The target is IbpA from Bacillaceae, a molecular chaperone of the HSP20, or small heat shock protein, family. The site considered here combines a helical region near its N terminus, rich in aromatic and acidic residues, with a strand and loops from further along the chain.

Target sequence: MGSKKEPNEFEKWLEILLADPFTDYLDETIFRVDVFETEEHYIIEANLPLCTVNQIKVKCHNNTAIIQAYEQNNDYKERSVQLPFTLTDRDVRAYFENDILEVRISKDTIDKCKENVRNIRVSHEGY

Starting antibody Fv: VH: EVQLLESGGGLVQPGGSLRLSCAASGFTLSSYHMAWVRQAPGKGLEWVSLLIGGSSKTYYADSVKGRFTISRDNSKNTLFLQMNRLRVEDTAVYFCVRGPEYYTREFGLWGRGTLVTVSS VL: DIQMTQSPSTLSASVGDRVTMTCRASQTIFIFLAWYQQKPGKAPKLLIYQASTLQSGIPSRFSGSGSGTEFTLTISSLQPDDVATYYCQQTLLYYTFGLGTKVEIK

A model of the two together, with the target as the first chain:
């Protein structure tokens, strides 16, 4: 018998995101994206089987994480994930391994001067 | 040049039908959410209908459900609103709008509107 | 089925005044709120999106703030060109508008 916890703000937003039929369209026509949380992070995963690490750009602007894939066949693909909170004072790291990009967003916030747009270096996981 | 141009408005009797058209130029209409928003004389904005980009999925405000049909013709890059069983309360300027951009959720592009008057 | 309530319905102020209007959602919409300006006989114009991000080409005297259920639009120094009706819109699911705030010069 499991206890039922009221969903937090992120869980409420995620339910709405998953109900949006445009999400299915983008997953089918651009590239697949999954969004979830861990104890310390919010996670965006993108399935990019036609890319190497140097062909992926990750940018943050306000509440939006932007994933740009510059495929070797000269195709350009882009997905944006609009989060229910700003990213400008959160640590964001990006890792690519086994065809999966993982954008890792810290749940902790820091009061700091912020840049308008941040470019996030994409590295191999495990370092 | 990115534009939306509505046509097909006019005077119609209650219970009648009218078909609005919205010609899109400068972008591929089927790649965006497209919507109709109306404004009755002296009143605020009311969302009417939404056609989901890349699909045939549609949504309607309760006030028009069952009477209005949103559709598109990709070969003509044109959005339509078929309005049946019109009522006096449907009198409004009807705006064609390009819905949320790929990574935004606001209406950044509006047509100039077409007036529909439902009167006996 | 998110309802948007705007206040006040009408606002009168002098040129140069700081003007503030509010928008309330019936449930959380996080930061997914847009503000539009509409002048008579014209289509609405987007001012602010994602609650606080200024649209390109909009004067910096316009600013937006808020999250969750309470949002504000501020004009730091009202100009004659700002006489208009202002609408908020939730952009989370479907696209519900508020009823508008009409701004007039006293």
């Amino acid at each position: 018998m499991g206890s039922k916890k009221e969903p937090n703000e992120f869980e409420k937003w995620l339910e709405i995101l998953l109900a949006d039929p445009f999400t299915d369209y983008l997953d089918e026509t651009i590239f697949r994206v999954d969004v979830f949380e861990t104890e310390e992070h919010y996670i965006i995963e993108a399935n990019l089987p036609l890319c190497t690490v140097n062909q992926i750009k990750v940018k943050c602007h306000n509440n939006t994480a932007i994933i740009q894939a510059y495929e070797q066949n000269n195709d350009y693909k882009e997905r944006s994930v609009q989060l229910p909170f700003t990213l400008t004072d959160r640590d964001v790291r990006a890792y690519f391994e086994n065809d999966i990009l993982e954008v890792r967003i810290s749940k902790d916030t820091i009061d700091k001067c912020k840049e308008n747009v941040r470019n996030i270096r994409v590295s191999h996981e495990g370092y | 040049e990115v534009q939306l141009l509505e046509s097909g408005g006019g005077l119609v009797q209650p219970g009648g039908s009218l078909r609005l058209s919205c010609a899109a130029s400068g972008f591929t209409l089927s790649s965006y959410h497209m919507a109709w928003v109306r404004q009755a004389p002296g009143k605020g904005l009311e969302w009417v209908s939404l056609l989901i980009g890349g699909s045939s999925k549609t949504y309607y405000a309760d006030s028009v459900k069952g009477r209005f049909t949103i559709s598109r013709d990709n070969s003509k890059n044109t959005l339509f609103l078929q309005m049946n069983r019109l009522r006096v309360e449907d009198t409004a300027v009807y705006f064609c709008v390009r819905g949320p951009e790929y990574y935004t959720r606001e209406f950044g592009l509006w047509g100039r509107g077409t007036l529909v008057t439902v009167s006996s | 089925d998110i309802q948007m309530t705007q206040s006040p319905s009408t606002l009168s102020a002098s040129v140069g005044d700081r003007v503030t209007m509010t928008c309330r959602a019936s449930q959380t919409i996080f930061i997914f709120l847009a503000w539009y300006q509409q002048k008579p006989g014209k289509a609405p114009k987007l001012l602010i999106y994602q609650a606080s991000t200024l649209q390109s080409g909009i004067p910096s005297r316009f600013s937006g703030s808020g999250s969750g259920t309470e949002f504000t639009l501020t004009i730091s120094s009202l100009q004659p060109d700002d006489v208009a009706t202002y609408y908020c819109q939730q952009t989370l699911l479907y696209y519900t508008f508020g009823l508008g705030t009409k701004v007039e010069i006293k």

All structures and effects on binding described here are inferred by computation, not observed. Numbering runs sequentially along each chain rather than by an antibody scheme. Binder residues are marked heavy or light, and all others are the target's. Each trial alters the template, the best design so far, which at first is the starting antibody.

In which direction do heavy Gly54Ser and light Leu92Phe move predicted binding? They lie in CDR-H2 and CDR-L3, and the old residues have no assignable contacts, since the starting antibody cannot be placed reliably on the target.

Downward: predicted binding deteriorates, and the template stays. Both substitutions add bulk, but the variant cannot be placed reliably either, so no contact explains the result.

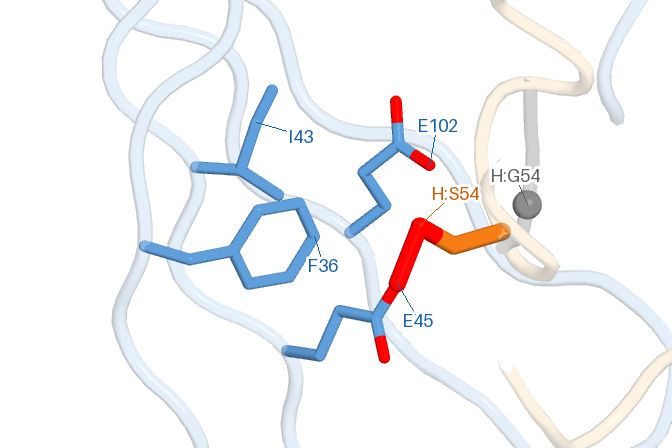
Heavy Gly54Ser, with the old binder laid onto the new pose, shows the old residue in gray, the new in orange, and target Phe36, Ile43, Glu45 and Glu102 in blue. Throughout, dashed lines are the polar contacts of just the one model drawn; only those that persist from model to model count as bonds in the text.

Do heavy Leu50Val and heavy Tyr59Trp disrupt the modelled association? Both are in CDR-H2, again with no dependable earlier contacts.

No, association is predicted to improve, and both enter the template. The antibody now has a credible pose, in which heavy Trp59 rests against Pro21 and heavy Val50 makes no lasting contact. A broad indole is a good partner for a proline ring and may explain the gain, though an indirect effect of the smaller valine cannot be excluded.

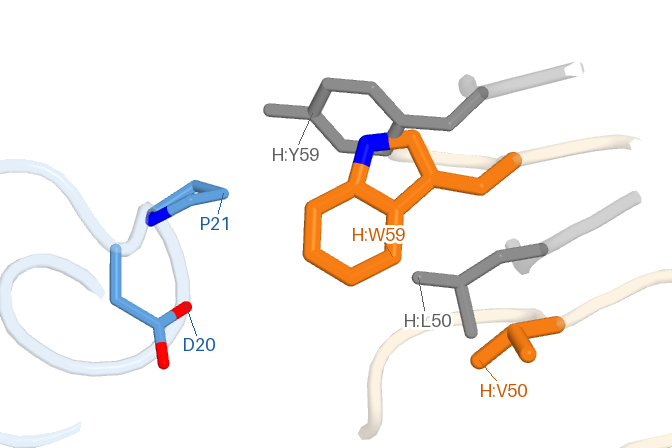
Heavy Tyr59Trp and heavy Leu50Val are shown with target Asp20 and Pro21.

Is the target expected to be bound less tightly after heavy Trp59Tyr and light Phe32Tyr? The tryptophan lies against Pro21, while the phenylalanine, in CDR-L1, contacts Trp13, Gln82 and Pro84.

Yes, less tightly in the prediction, and neither substitution is kept. The pose becomes uncertain again. A smaller ring may cover Pro21 less well, or the added hydroxyl at light 32 may fit poorly between Trp13 and Pro84; this trial cannot separate the two.

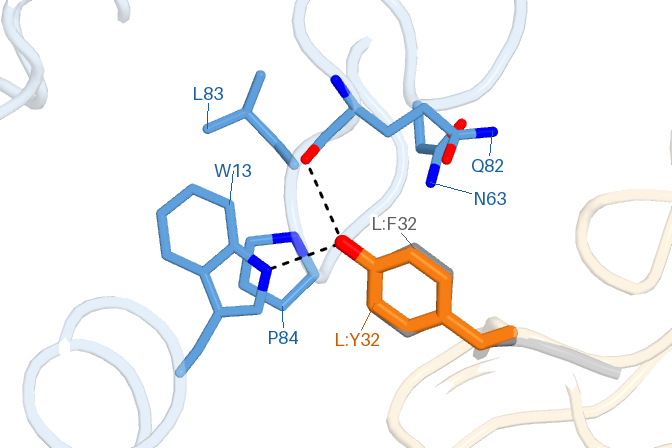
Light Phe32Tyr is shown with target Trp13, Gln82 and Pro84.

Stronger, weaker or unchanged: where does the prediction place heavy Tyr102His with light Ser52Thr? The CDR-H3 tyrosine lies against Glu78, and the CDR-L2 serine has no regular partner on the target.

Predicted binding is about unchanged, so the template stays. Heavy His102 contacts Ile66 and Ser80 and forms hydrogen bonds to Glu78 and Ser80, while light Thr52 remains unengaged. The new bonds may only repay the cost of taking polar groups out of water.

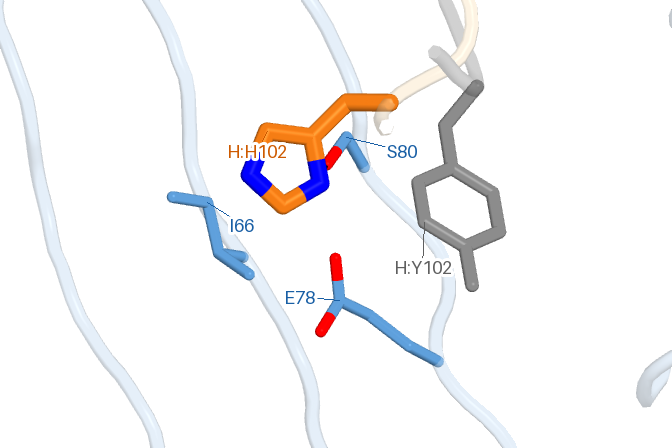
Heavy Tyr102His is shown with target Ile66, Glu78 and Ser80.

Which way does computed binding go with heavy Gly54Asn and heavy Tyr102Asn? In the template, the glycine grazes Tyr25 and the tyrosine still meets Glu78.

Sharply upward: computed binding improves greatly, and both are carried forward. Heavy Asn54 makes a backbone hydrogen bond with Tyr25, whereas heavy Asn102 only brushes Ser80 and Gln82. Nearby, heavy Tyr103 gains packing against Tyr25, and heavy Arg105 against Phe22. A smaller residue at heavy 102 may let CDR-H3 settle onto these helical aromatics, but neither substitution can be credited alone.

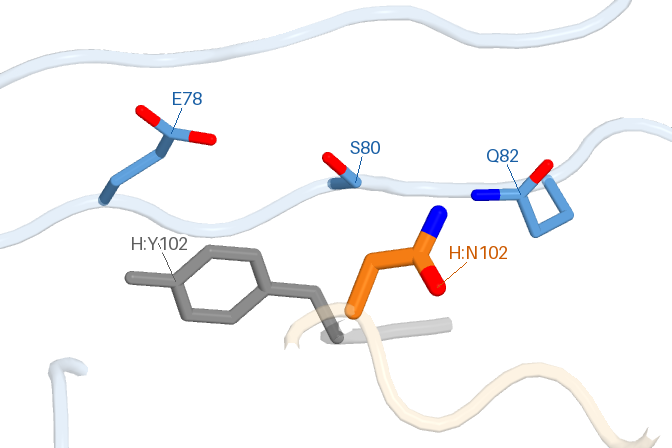
Heavy Tyr102Asn is shown with target Glu78, Ser80 and Gln82.

Is the modelled association disrupted by light Ile31Phe and light Phe32His? Of these CDR-L1 neighbours, the isoleucine touches Asn63, Pro84 and Phe85, and the phenylalanine touches Trp13, Gln82 and Pro84.

Yes, severe disruption is predicted, and the pair is dropped. No trustworthy pose remains. Enlarging one side chain while making the other smaller and more polar plausibly spoils their shared fit around Pro84.

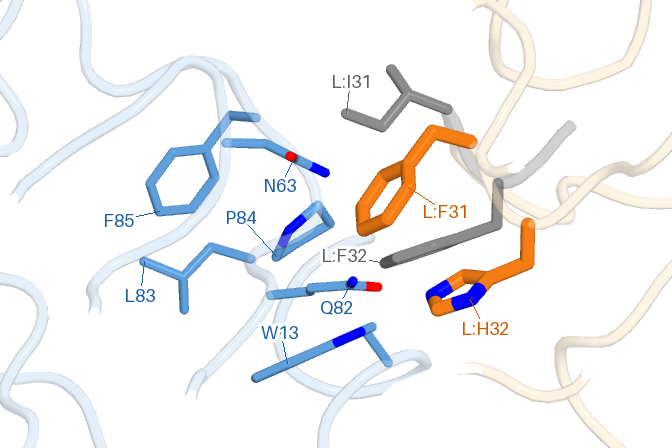
Light Ile31Phe and light Phe32His are shown with target Trp13, Asn63, Gln82, Pro84 and Phe85.

Will the predicted hold on the target be looser after heavy Trp59Phe and light Ile31Phe? The tryptophan now spans Pro21 and Phe22, and the isoleucine sits against Asn63, Pro84 and Phe85.

Yes, a far looser hold is predicted, and the template stands. The variant's placement is too uncertain to give contacts. Phenylalanine offers less surface than tryptophan and is bulkier and flatter than isoleucine, so either patch could suffer.

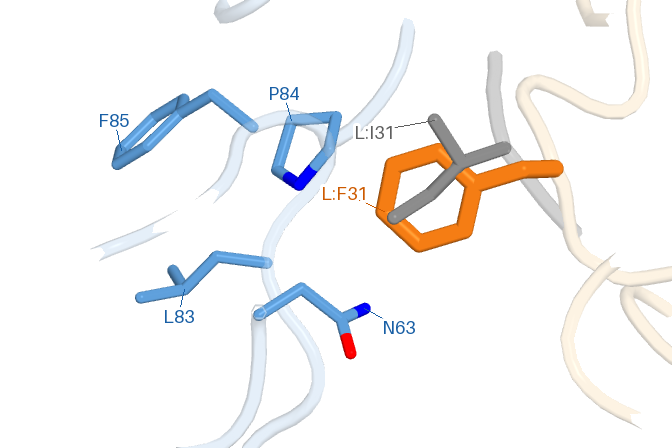
Light Ile31Phe is shown with target Asn63, Leu83, Pro84 and Phe85.

Do light Tyr49Pro and light Leu93Ile give a stronger predicted binder, a weaker one, or no change? The tyrosine, a framework residue, just reaches His61, and the CDR-L3 leucine lies against Ile16.

A stronger binder is predicted, and it becomes the template. Light Ile93 keeps the Ile16 contact, light Pro49 has no persistent partner, and light Gln50 loses its packing against Asn63. These contacts do not readily explain the gain. Isoleucine may fit Ile16 better, or proline may reshape the approach to CDR-L2.

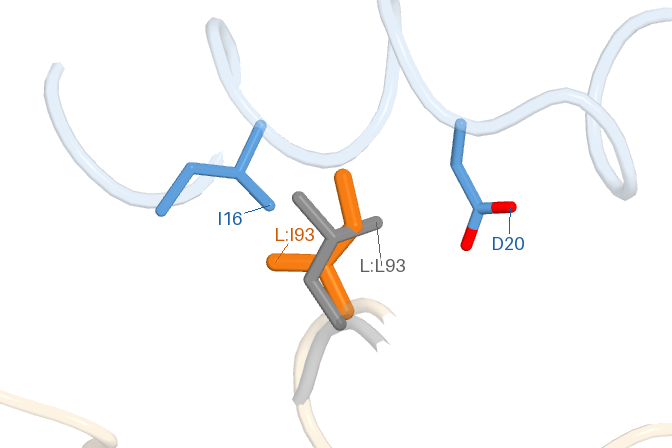
Light Leu93Ile is shown with target Ile16 and Asp20.

What is the direction of any predicted change with heavy Asn102Tyr and light Phe32His? The asparagine skims Ser80 and Gln82, while the phenylalanine sits among Trp13, Gln82 and Pro84.

Downward: modelled binding deteriorates, and neither is retained. Heavy Tyr102 meets Ile66 and light Thr53 picks up Asn62, but light His32 keeps only Gln82 and Pro84. Losing the aromatic contact with Trp13 may outweigh those additions, though the tyrosine could also be a burden.

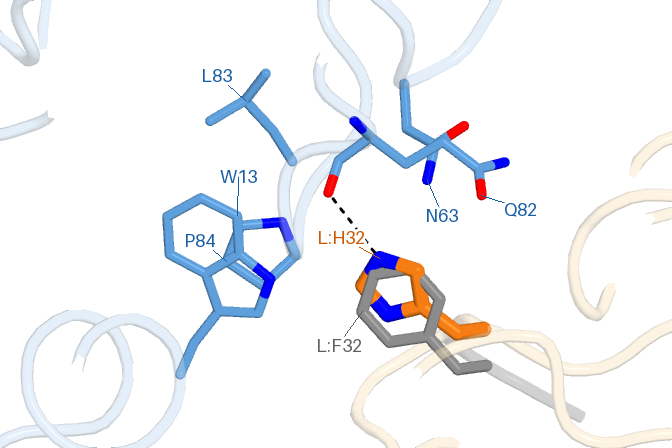
Light Phe32His is shown with target Trp13, Gln82 and Pro84.

Do heavy Ser56Asp and heavy Asn102Tyr disrupt the computed association? The CDR-H2 serine has no stable contact, and the asparagine lightly touches Ser80 and Gln82.

Yes, the predicted disruption is large, and the template is unchanged. Heavy Asp56 finds no partner, and heavy Tyr102 now lies against Ile30. Heavy Tyr103 loses its packing with Tyr25, as does heavy Arg105 with Phe22. The returning ring may pull CDR-H3 off the helix, and an added negative charge may be unwelcome near this acidic region.

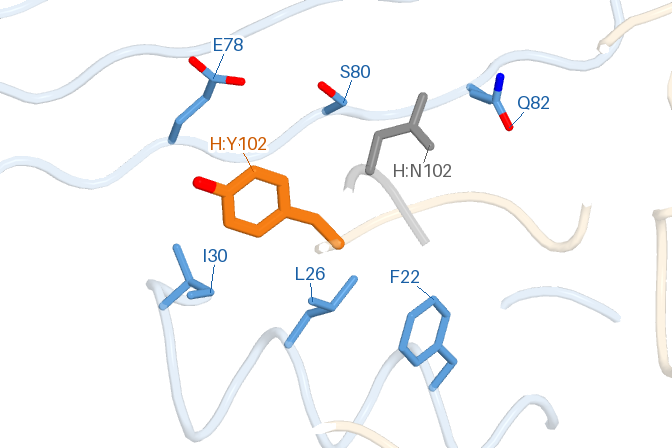
Heavy Asn102Tyr is shown with target Phe22, Ile30, Ser80 and Gln82.

Is the target modelled as less tightly bound after heavy Ile52Asp and heavy Ser55Ile? Both original CDR-H2 residues contact Tyr25, and the isoleucine also meets Phe22.

Yes, much less tightly by prediction, so both are set aside. Heavy Ile55 still reaches Tyr25, but heavy Asp52 retains only Phe22, and heavy Tyr103 also loses its Tyr25 packing. Putting a carboxylate against aromatic rings in place of a hydrocarbon is a likely cost, although the extra bulk at heavy 55 may contribute.

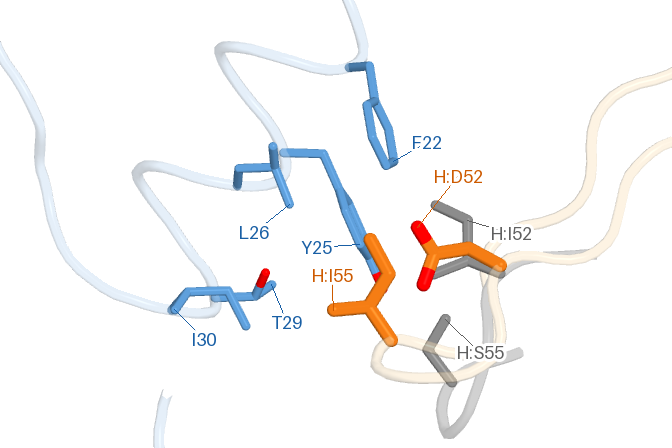
Heavy Ser55Ile and heavy Ile52Asp are shown with target Phe22, Tyr25 and Leu26, the old binder laid onto the new pose.

On the present template, do light Ile31Phe and light Phe32His sort as stronger, weaker or no change in predicted binding? The old residues share Pro84, with the isoleucine also on Asn63 and Phe85 and the phenylalanine on Trp13 and Gln82.

The prediction is a weaker binder, which is not kept. This time the contacts can be read. Light Phe31 keeps the isoleucine's partners and adds Thr86, and heavy Tyr103 gains a hydrogen bond to Tyr25. Light His32 touches and hydrogen-bonds to Gln82 but leaves Trp13 and Pro84, suggesting that polar bonds do not make up for nonpolar packing here.

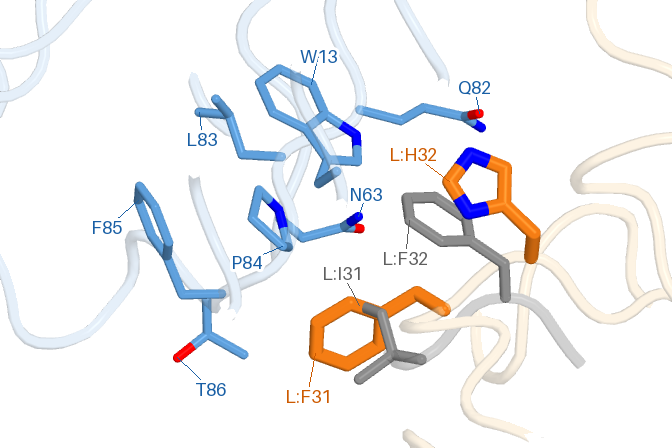
Light Ile31Phe and light Phe32His are shown with target Trp13, Gln82, Pro84, Phe85 and Thr86.

Where does expected binding move when heavy Asn102Tyr accompanies light Ile31Phe? The asparagine has only glancing contact with Ser80 and Gln82, and the isoleucine rests on Asn63, Pro84 and Phe85.

Steeply downward: expected binding is far poorer, and the template remains. Heavy Tyr102 grazes Glu78 and Ser80, and light Phe31 holds Pro84 and Phe85 without Asn63. Packing is lost between heavy Tyr103 and Tyr25, heavy Arg105 and Phe22, and light Phe32 and Pro84. The larger rings seem to displace useful neighbours.

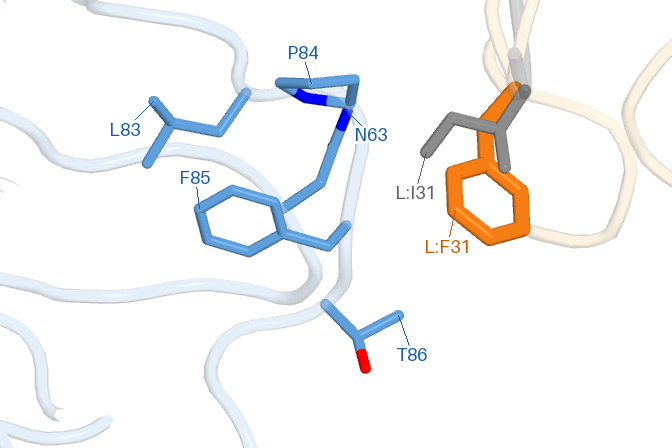
Light Ile31Phe is shown with target Asn63, Pro84, Phe85 and Thr86.

Would heavy Pro100Lys and light Phe32His disrupt association in the model? The CDR-H3 proline makes no consistent contact, while the phenylalanine meets Trp13, Gln82 and Pro84.

Yes, association is predicted to weaken, and neither is adopted. Heavy Lys100 stays unengaged. Light His32 hydrogen-bonds to Trp13 and touches Gln82 but loses Pro84, and light Ile93 leaves Ile16. Heavy Tyr103 gains Ile30, heavy Glu106 hydrogen-bonds to Gln82, and light Gln50 makes a backbone hydrogen bond with Asn62. These gains apparently fail to offset the lost light-chain packing, though removing proline may also loosen CDR-H3.

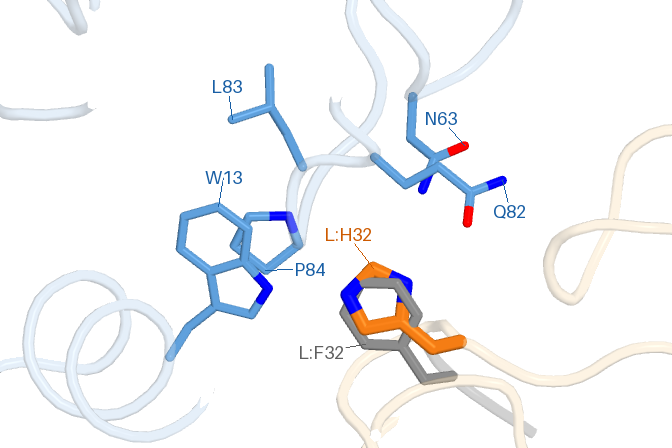
Light Phe32His is shown with target Trp13, Asn63, Gln82 and Pro84.

Which design comes out best overall? It carries heavy Leu50Val, Gly54Asn, Tyr59Trp and Tyr102Asn, with light Tyr49Pro and Leu93Ile. It is predicted to bind far better than the starting antibody, with moderate confidence in its modelled interface.

Final sequence: VH: EVQLLESGGGLVQPGGSLRLSCAASGFTLSSYHMAWVRQAPGKGLEWVSVLIGNSSKTWYADSVKGRFTISRDNSKNTLFLQMNRLRVEDTAVYFCVRGPENYTREFGLWGRGTLVTVSS VL: DIQMTQSPSTLSASVGDRVTMTCRASQTIFIFLAWYQQKPGKAPKLLIPQASTLQSGIPSRFSGSGSGTEFTLTISSLQPDDVATYYCQQTLIYYTFGLGTKVEIK

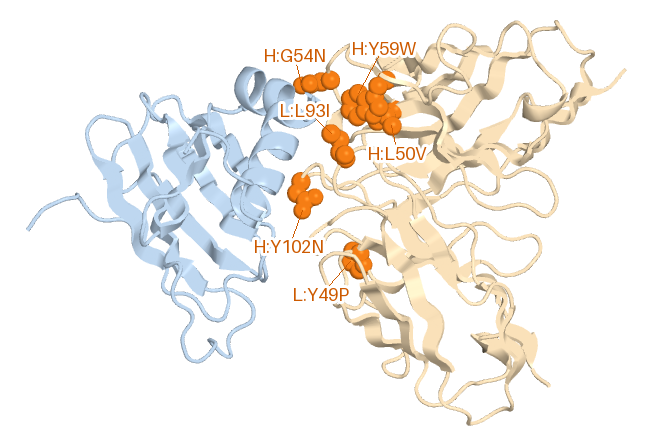
The whole final complex shows the target in pale blue, the binder in pale orange, and the side chains that differ from the start as orange spheres.

What does this target want from a binder? The predictions favor nonpolar and aromatic cover over two patches. On the helix from Pro21 to Leu26, they favor a broad tryptophan at heavy 59 against Pro21 and Phe22, an aliphatic heavy Ile52 against Phe22 and Tyr25, and an aromatic heavy Tyr103 across Phe22, Tyr25 and Leu26. Heavy His33 and Arg105 also meet Phe22, the arginine forming a salt bridge with Asp20, and the small heavy Ser55 sits against Tyr25.

Around Trp13 and Pro84, they favor phenylalanines at light 30 and 32 flanking a branched light Ile31, with aliphatic light Leu92 and Ile93 on Ile16 and light Gln50 hydrogen-bonding to Asn63.

The predictions disfavor smaller rings at heavy 59, more polar rings at light 32, phenylalanine at light 31, aspartate at heavy 52 or 56, and a return from the compact asparagine to tyrosine at heavy 102. Because the substitutions come in pairs, each preference is an inference, but together they favor preserving the existing packing over trading it for extra hydrogen bonds.